# Substitutions in a minibinder against peptidyl-tRNA hydrolase

The starting design was a 72-residue minibinder that laid two helices against a mostly helical patch of peptidyl-tRNA hydrolase.

Target sequence: MNHLTSDAAEEAANSQKDAADLKGEKSEDVVVQYVVLRRDVIETWPLGSVVTQGCHASVSAVWANKEDPDTLQYCSPENIDSMHKVTLEVKGEAQLLNLSEKLSAGGIAHKLWIEQPENIPTCLATKPYPKSIVALFFKKLKLCK

Starting binder: MSLSKKEKEAIKKRLKEKLEEIRSAAGRQLYGRVFELMESGGDPAVIAATHAAAEAVEDIVDEAKEAVDKLN

Structure prediction before any mutation:
Amino acid sequence: MNHLTSDAAEEAANSQKDAADLKGEKSEDVVVQYVVLRRDVIETWPLGSVVTQGCHASVSAVWANKEDPDTLQYCSPENIDSMHKVTLEVKGEAQLLNLSEKLSAGGIAHKLWIEQPENIPTCLATKPYPKSIVALFFKKLKLCK
Amino acid sequence: MSLSKKEKEAIKKRLKEKLEEIRSAAGRQLYGRVFELMESGGDPAVIAATHAAAEAVEDIVDEAKEAVDKLN
């Protein structure tokens, strides 16, 4: 009993030391969710409707991937009060669809939200990912302001 | 014998569909490889080159689609 407790304590200390050693090199490797809105929707729809599109895409991407280790970490007690997102924009429908195809081609799990009854693609969101893994796929996109 | 407007639009549609098939096929290989290398801690130079190749294919497809749209 005491022997196993001592081994567990040393293993925890080693894990903490390893994390500290890597922190400086991987300080940007937080688990994030990318959300991409359309600038033309932002400019023409009521604000509440625009916010709702982001919520739809975000929640569905999380729920569709609810057993994924990154999603579990993102929604964990350690992260539930931060749940970092990077919210970007594209010009319109064609650019959003092209991005969805690029993400699909790269095997990046995401949800493309199609608003009903109009059948309009309005927003997409990735499942949660370590930022370093996926950021390259979004580097050309502007922050949504 | 000239093509009708309907025949011209059908040809433009087929050309754009084929261009998207090229984008999709190349993307699966190149962006898929980028993702694999990123996950495994691969060589940054190989990651950058592979990503640049994927973007070049996308740029060429976009250019070709624009040229198709401009046909009268």
């Amino acid at each position: 009993m005491n022997h196993l407790t001592s081994d567990a304590a040393e293993e925890a200390a080693n894990s903490q030391k390893d994390a500290a050693d890597l922190k400086g090199e991987k300080s940007e490797d937080v688990v994030v969710q990318y959300v991409v809105l359309r600038r033309d929707v932002i400019e023409t729809w009521p604000l509440g409707s625009v916010v709702t599109q982001g919520c739809h895409a975000s929640v569905s991407a999380v729920w569709a991937n609810k057993e994924d280790p990154d999603t579990l970490q993102y929604c964990s007690p350690e992260n539930i009060d931060s749940m970092h997102k990077v919210t970007l924009e594209v010009k319109g429908e064609a650019q959003l669809l092209n991005l969805s195809e690029k993400l699909s081609a790269g095997g990046i799990a995401h949800k493309l939200w199609i608003e009903q009854p109009e059948n309009i693609p309005t927003c997409l969101a990735t499942k949660p990912y370590p930022k370093s893994i996926v950021a390259l796929f979004f580097k050309k996109l502007k922050l949504c302001k | 014998m000239s093509l009708s407007k309907k025949e011209k639009e059908a040809i433009k549609k087929r050309l754009k569909e084929k261009l998207e098939e090229i984008r999709s096929a190349a993307g699966r290989q190149l962006y898929g490889r980028v993702f694999e290398l990123m996950e495994s801690g691969g060589d940054p130079a190989v990651i950058a080159a592979t990503h640049a190749a994927a973007e070049a294919v996308e740029d060429i497809v976009d250019e070709a689609k624009e040229a198709v749209d401009k046909l009268n």

Every structure and binding outcome here was computed, and none was measured.

On the binder's first helix, Y31 rested against target K102, A105 and F137, and V34 also met target F137. Binder F35 lay against target I108, Y129 and I133, while binder M38 and E39 shared that same I133. On the second helix, H51 touched target L136, and E55 formed a salt bridge with target K140.

Each mutant was made from the best design so far, called the reference. Its substitutions were carried forward only if it became the new reference.

## A26->L

Predicted binding under A26->L was essentially preserved, and the reference stayed. Neither alanine nor leucine at this first-helix position made lasting contact with the target, so the extra hydrophobic bulk probably had nothing to engage.

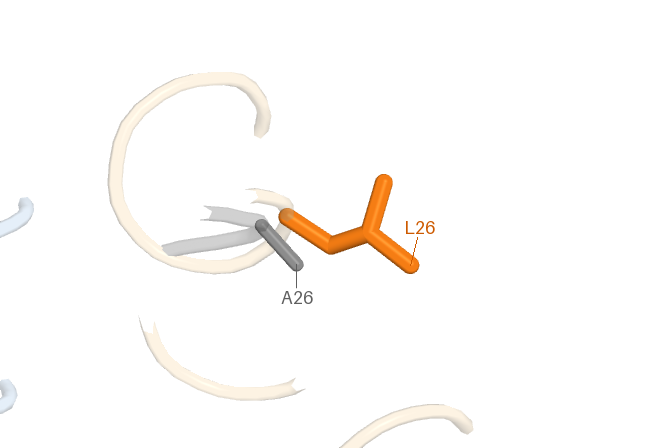
Binder A26->L, with the old side chain gray and the new one orange; target residues, blue in close-ups, are too distant to appear here. Throughout, dashed lines are the polar contacts of just the one model drawn; only those that persist from model to model count as bonds in the text.

## R28->M

R28->M was predicted to make the binder hold the target about as well as before. Both side chains only grazed target A105 from the first helix, suggesting that the arginine's charge contributed little. A salt bridge appeared between binder E55 and target K102 without evident benefit.

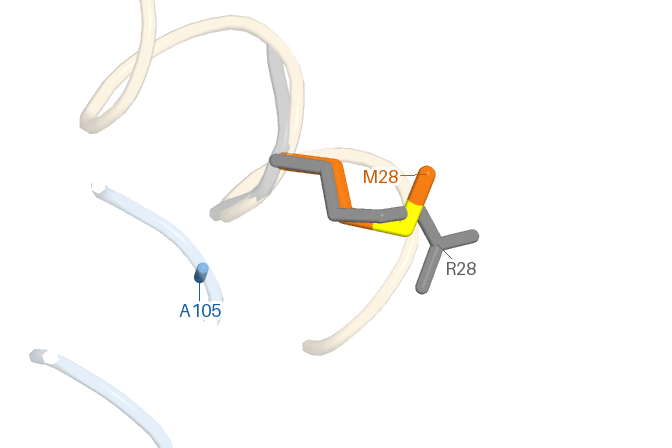
Binder R28->M beside target A105.

## I47->F

Judged against the reference, the I47->F mutant's modelled hold was looser. On the second helix, I47 had only brushed target L136, and the mutant could not be placed reliably. A rigid aromatic ring may have fitted poorly in the isoleucine's space.

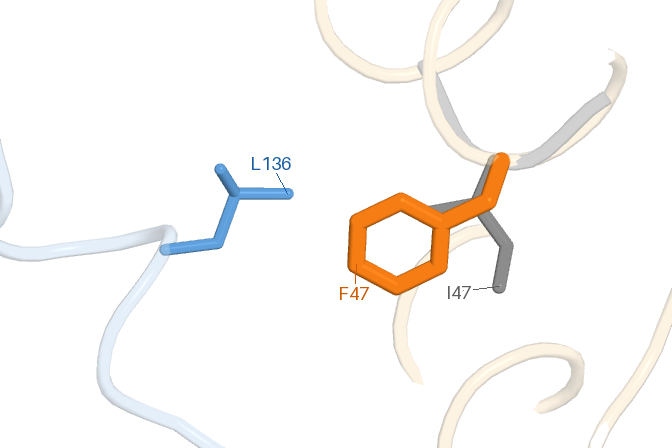
Binder I47->F near target L136, with the mutant overlaid on the reference pose.

## R28->Y and V34->F

The first-helix pair R28->Y and V34->F tended to worsen predicted binding. R28 had skimmed target A105 and V34 had rested on target F137, but the mutant had no dependable placement. Two aromatic rings may have crowded the interface, though neither was tested alone.

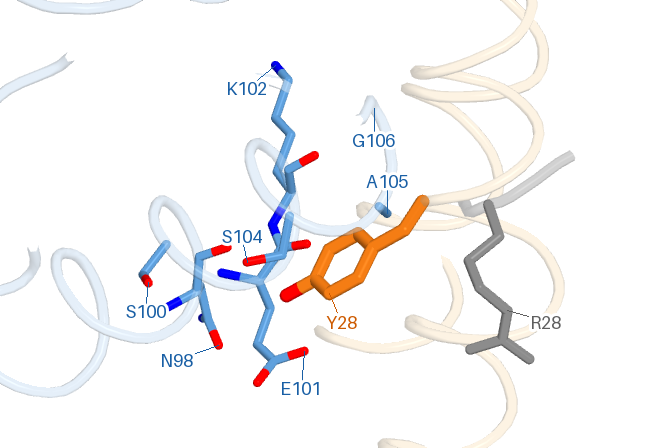
Binder R28->Y overlaid on the reference pose, near target residues including E101, K102 and A105.

## M38->R

Predicted binding under M38->R was greatly improved, and this mutant became the reference. Like methionine, arginine lay against target I133 from the first helix. Elsewhere, binder F35 exchanged target I108 for G107, binder H51 gained target F137 as binder V34 lost it, and binder E58 formed a salt bridge with target K102. Arginine offers a hydrocarbon stem for packing and a charged tip suited to water, a combination that may have favored a better seating of both helices.

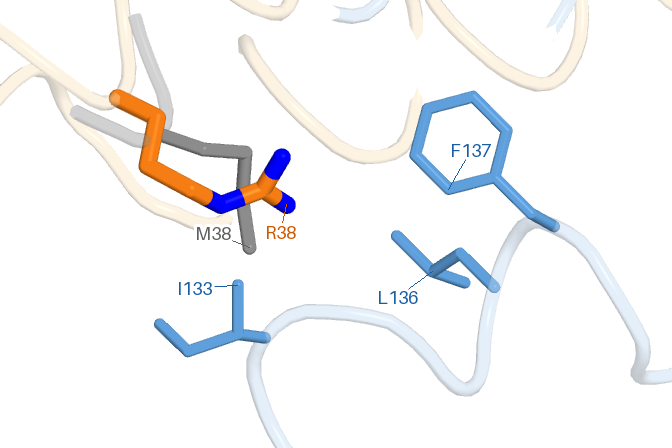
Binder M38->R with target I133, L136 and F137, the old binder overlaid on the new pose.

## Y31->P and I47->L

Together, Y31->P and I47->L were predicted to make the design bind far worse. Binder Y31 had covered target K102, A105 and F137, whereas binder I47 by now had no stable contact. No trustworthy complex emerged. Proline removes the ring and tends to disrupt helices, which made it the likelier cause, although the pair did not isolate it.

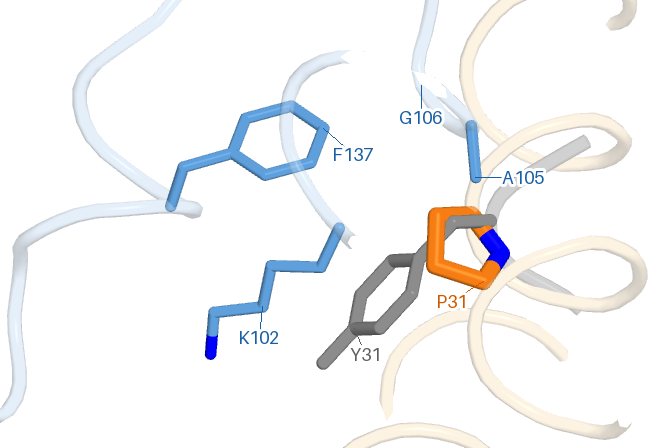
Binder Y31->P overlaid on the reference pose, with target K102, A105, G106 and F137.

## E58->D

Compared with the reference, the E58->D mutant's computed hold was far looser. This second-helix position kept its salt bridge to target K102, and binder E55 gained one to target K140, but the backbone hydrogen bond between binder G32 and target A105 disappeared. Aspartate is one methylene shorter, so reaching the lysine may have pulled the binder out of position.

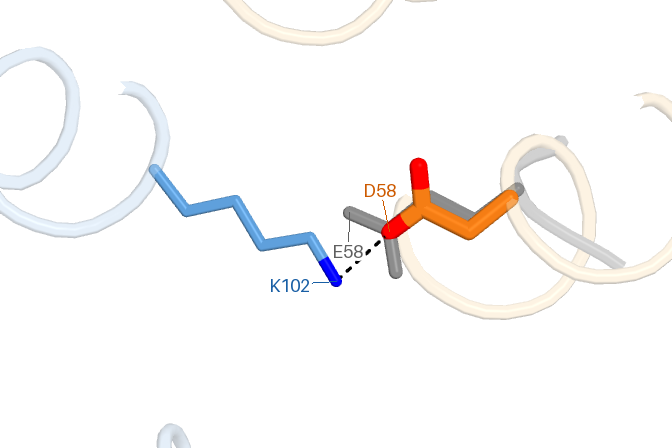
Binder E58->D beside target K102.

## F35->R

F35->R sharply worsened predicted binding. The first-helix phenylalanine had lain over target G106 and G107, and with arginine the binder's placement became uncertain. Glycines leave the backbone exposed, and that surface probably suited a nonpolar cover better than a flexible, charged one.

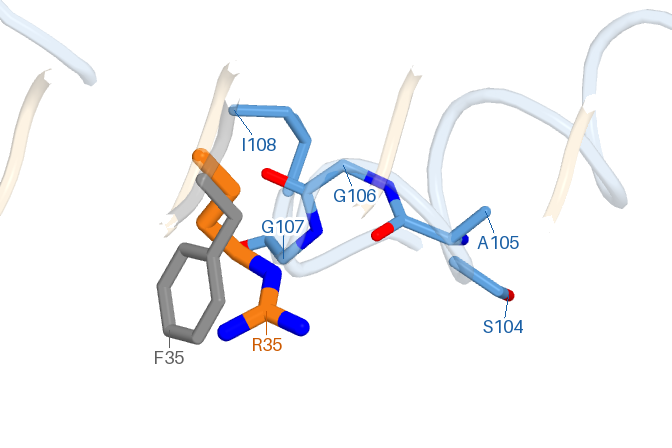
Binder F35->R overlaid on the reference pose, with target S104 through I108.

## I47->T

Modelled binding under I47->T was severely impaired. Binder I47 had no persistent target contact, and the mutant found no reliable position, so contacts did not explain the loss. Taken with I47->F, the result suggested that isoleucine's shape and hydrophobicity supported the binder's own fold.

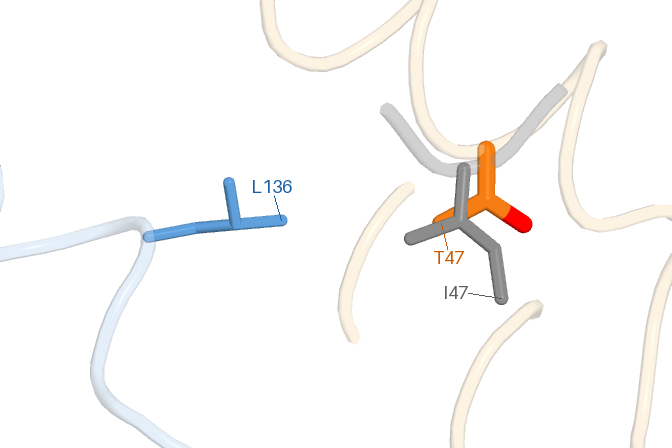
Binder I47->T overlaid on the reference pose, near target L136.

## S24->D

S24->D made the design bind far worse in the prediction. On the first helix, S24 had formed a hydrogen bond with target E101, and the mutant gave no convincing arrangement. Replacing a hydroxyl donor with a carboxylate probably both removed that bond and set two negative charges against each other.

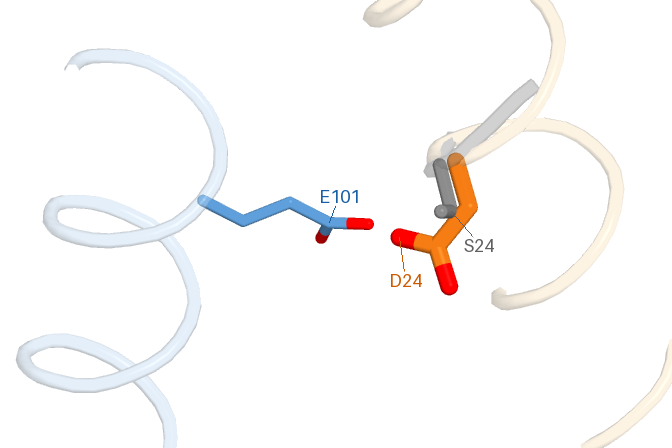
Binder S24->D overlaid on the reference pose, beside target E101.

## F35->R and D59->Q

Against the reference, the mutant with F35->R and D59->Q had a far looser predicted hold. Binder F35 had covered target G106 and G107, and D59 on the second helix had formed a salt bridge with target K140. The new complex was too uncertain to interpret. Neutral glutamine cannot form a salt bridge, but F35->R had been very damaging alone, so the cost of D59->Q remained unknown.

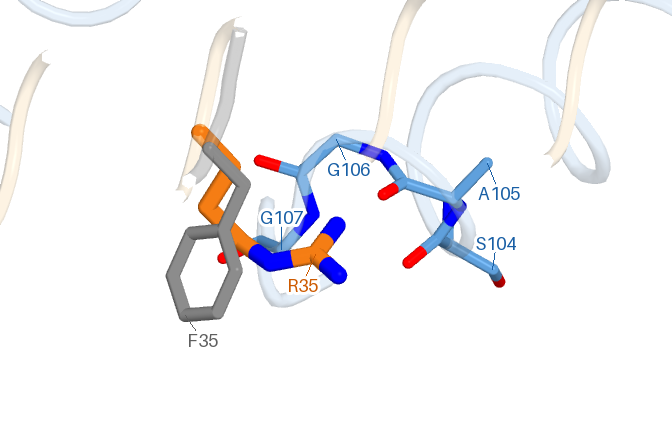
Binder F35->R from the double mutant, overlaid on the reference pose with target S104 through G107.

## R38->W

R38->W greatly weakened expected binding. Binder R38 had leaned on target I133, while the tryptophan mutant lacked a well-defined placement. Methionine and arginine had both packed here, suggesting that the site accepted a slender, flexible chain more readily than a broad ring.

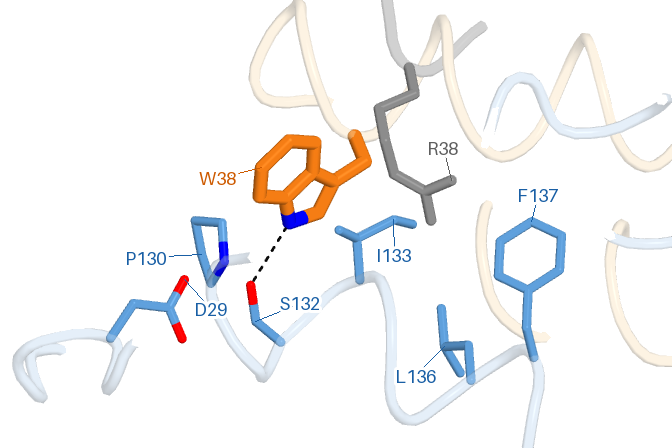
Binder R38->W among target residues including P130, S132, I133 and L136.

## E58->S

Computed binding under E58->S was heavily impaired. Serine scarcely reached target K102, with which glutamate had formed a salt bridge. Binder E55 gained bridges to target K102 and K140, but these did not compensate. Alongside E58->D, this implied that the position needed glutamate's reach, and that charge alone was insufficient.

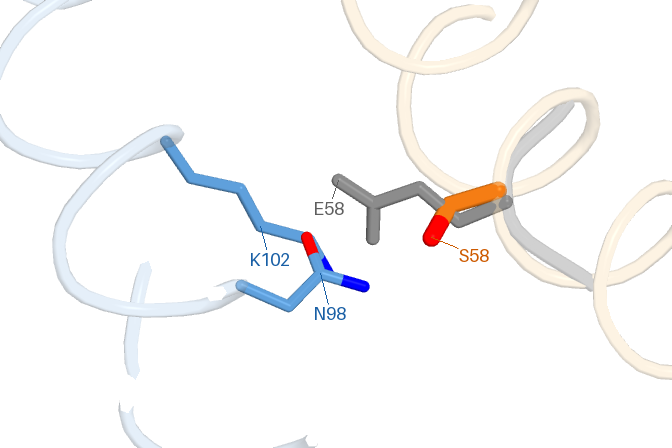
Binder E58->S with target N98 and K102, the old binder overlaid on the new pose.

## F35->L and H51->F

F35->L and H51->F were predicted to make the design bind better, and both joined R38 in the new reference. Binder L35 still covered target G106 and G107, and binder F51 kept histidine's contacts with target L136 and F137. Binder E55 gained a salt bridge to target K102, while binder Y31 and R38 stopped packing against target F137 and I133, respectively. Phenylalanine plausibly suited its hydrophobic neighbors better than polar histidine had, but neither substitution could be credited separately.

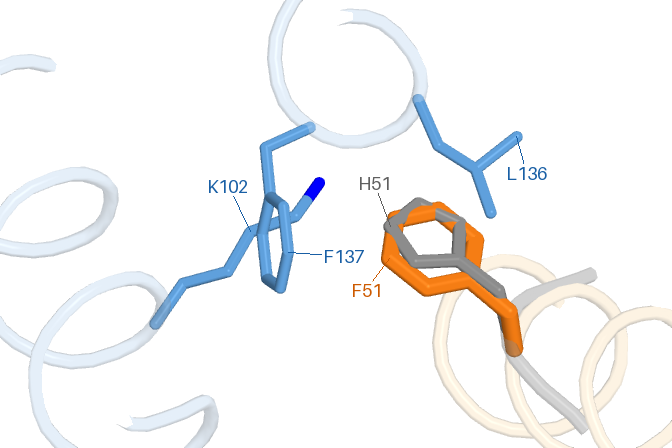
Binder H51->F with target K102, L136 and F137.

## E20->K and S24->H

Judged against the reference, the mutant carrying E20->K and S24->H had a looser modelled hold. On the first helix, K20 lost glutamate's faint contact with target N98, while H24 kept the hydrogen bond to target E101 and also pressed against it. These contacts did not explain the decline, which could have come from either substitution or both.

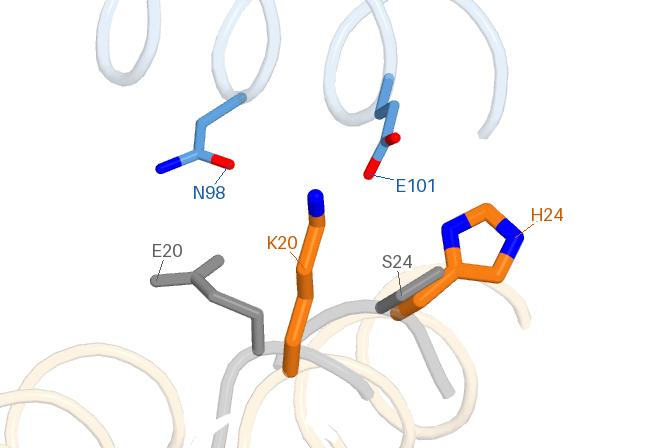
Binder E20->K and S24->H with target N98 and E101.

## A54->G

A54->G tended to improve predicted binding and was carried forward. Neither residue at this second-helix position steadily touched the target, but binder E58, one turn away, now packed against target K102. Glycine usually costs helix stability, yet removing a methyl group may have let that charged pair settle closer.

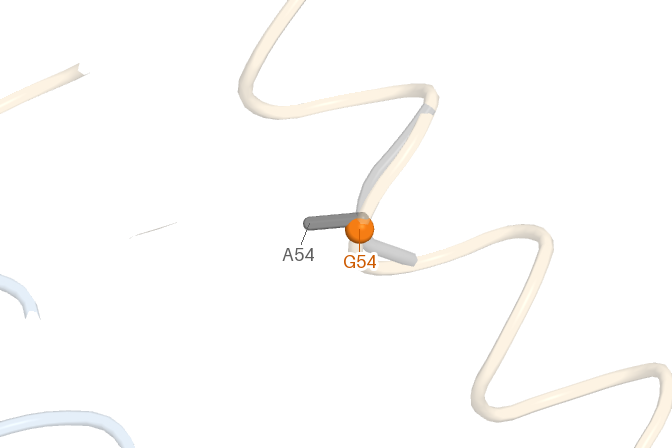
Binder A54->G, with the old binder overlaid on the new pose and no target residue near enough to draw.

## The final design and what the target favored

The best design combined F35->L, M38->R, H51->F and A54->G. It was predicted to bind far better than the start, with a confidently modelled interface.

Final binder: MSLSKKEKEAIKKRLKEKLEEIRSAAGRQLYGRVLELRESGGDPAVIAATFAAGEAVEDIVDEAKEAVDKLN

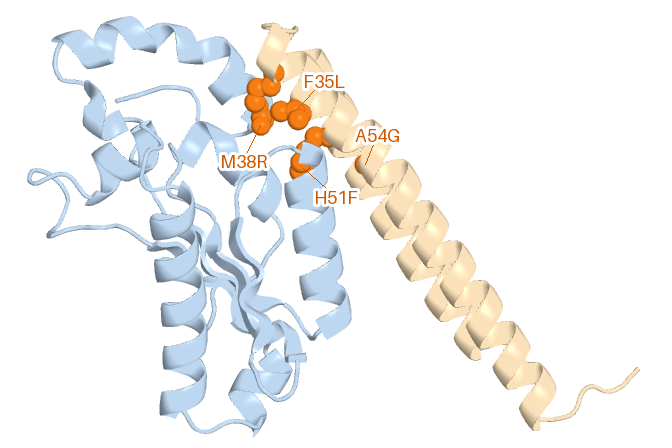
The whole final complex, with the target pale blue, the binder pale orange and side chains that differ from the start as orange spheres.

On the binder's first helix, the predictions favored a small hydrogen-bond donor at 24 facing target E101, and a nonpolar side chain at 35 over target G106 and G107. Arginine at 38 gave the largest predicted gain and ended up hydrogen-bonded to the backbone of target I133. Further contacts, never tested singly, came from binder R23 against target N98, the ring of binder Y31 across target K102 and A105, and a backbone hydrogen bond between binder G32 and target A105.

On the second helix, the favored arrangement centered on target K102. Binder F51, introduced together with L35, lay against that lysine and target L136 and F137. Binder E55 and E58 paired with the lysine's charge, with full glutamate length preferred at 58 and glycine preferred over alanine at 54. Binder D59 supplied an acidic partner for target K140.

In the binder, the predictions argued against aspartate at 24, arginine at 35, tryptophan at 38, a shorter side chain at 58 and, less certainly, proline at 31. They also favored keeping I47, even though it made no steady contact with the target.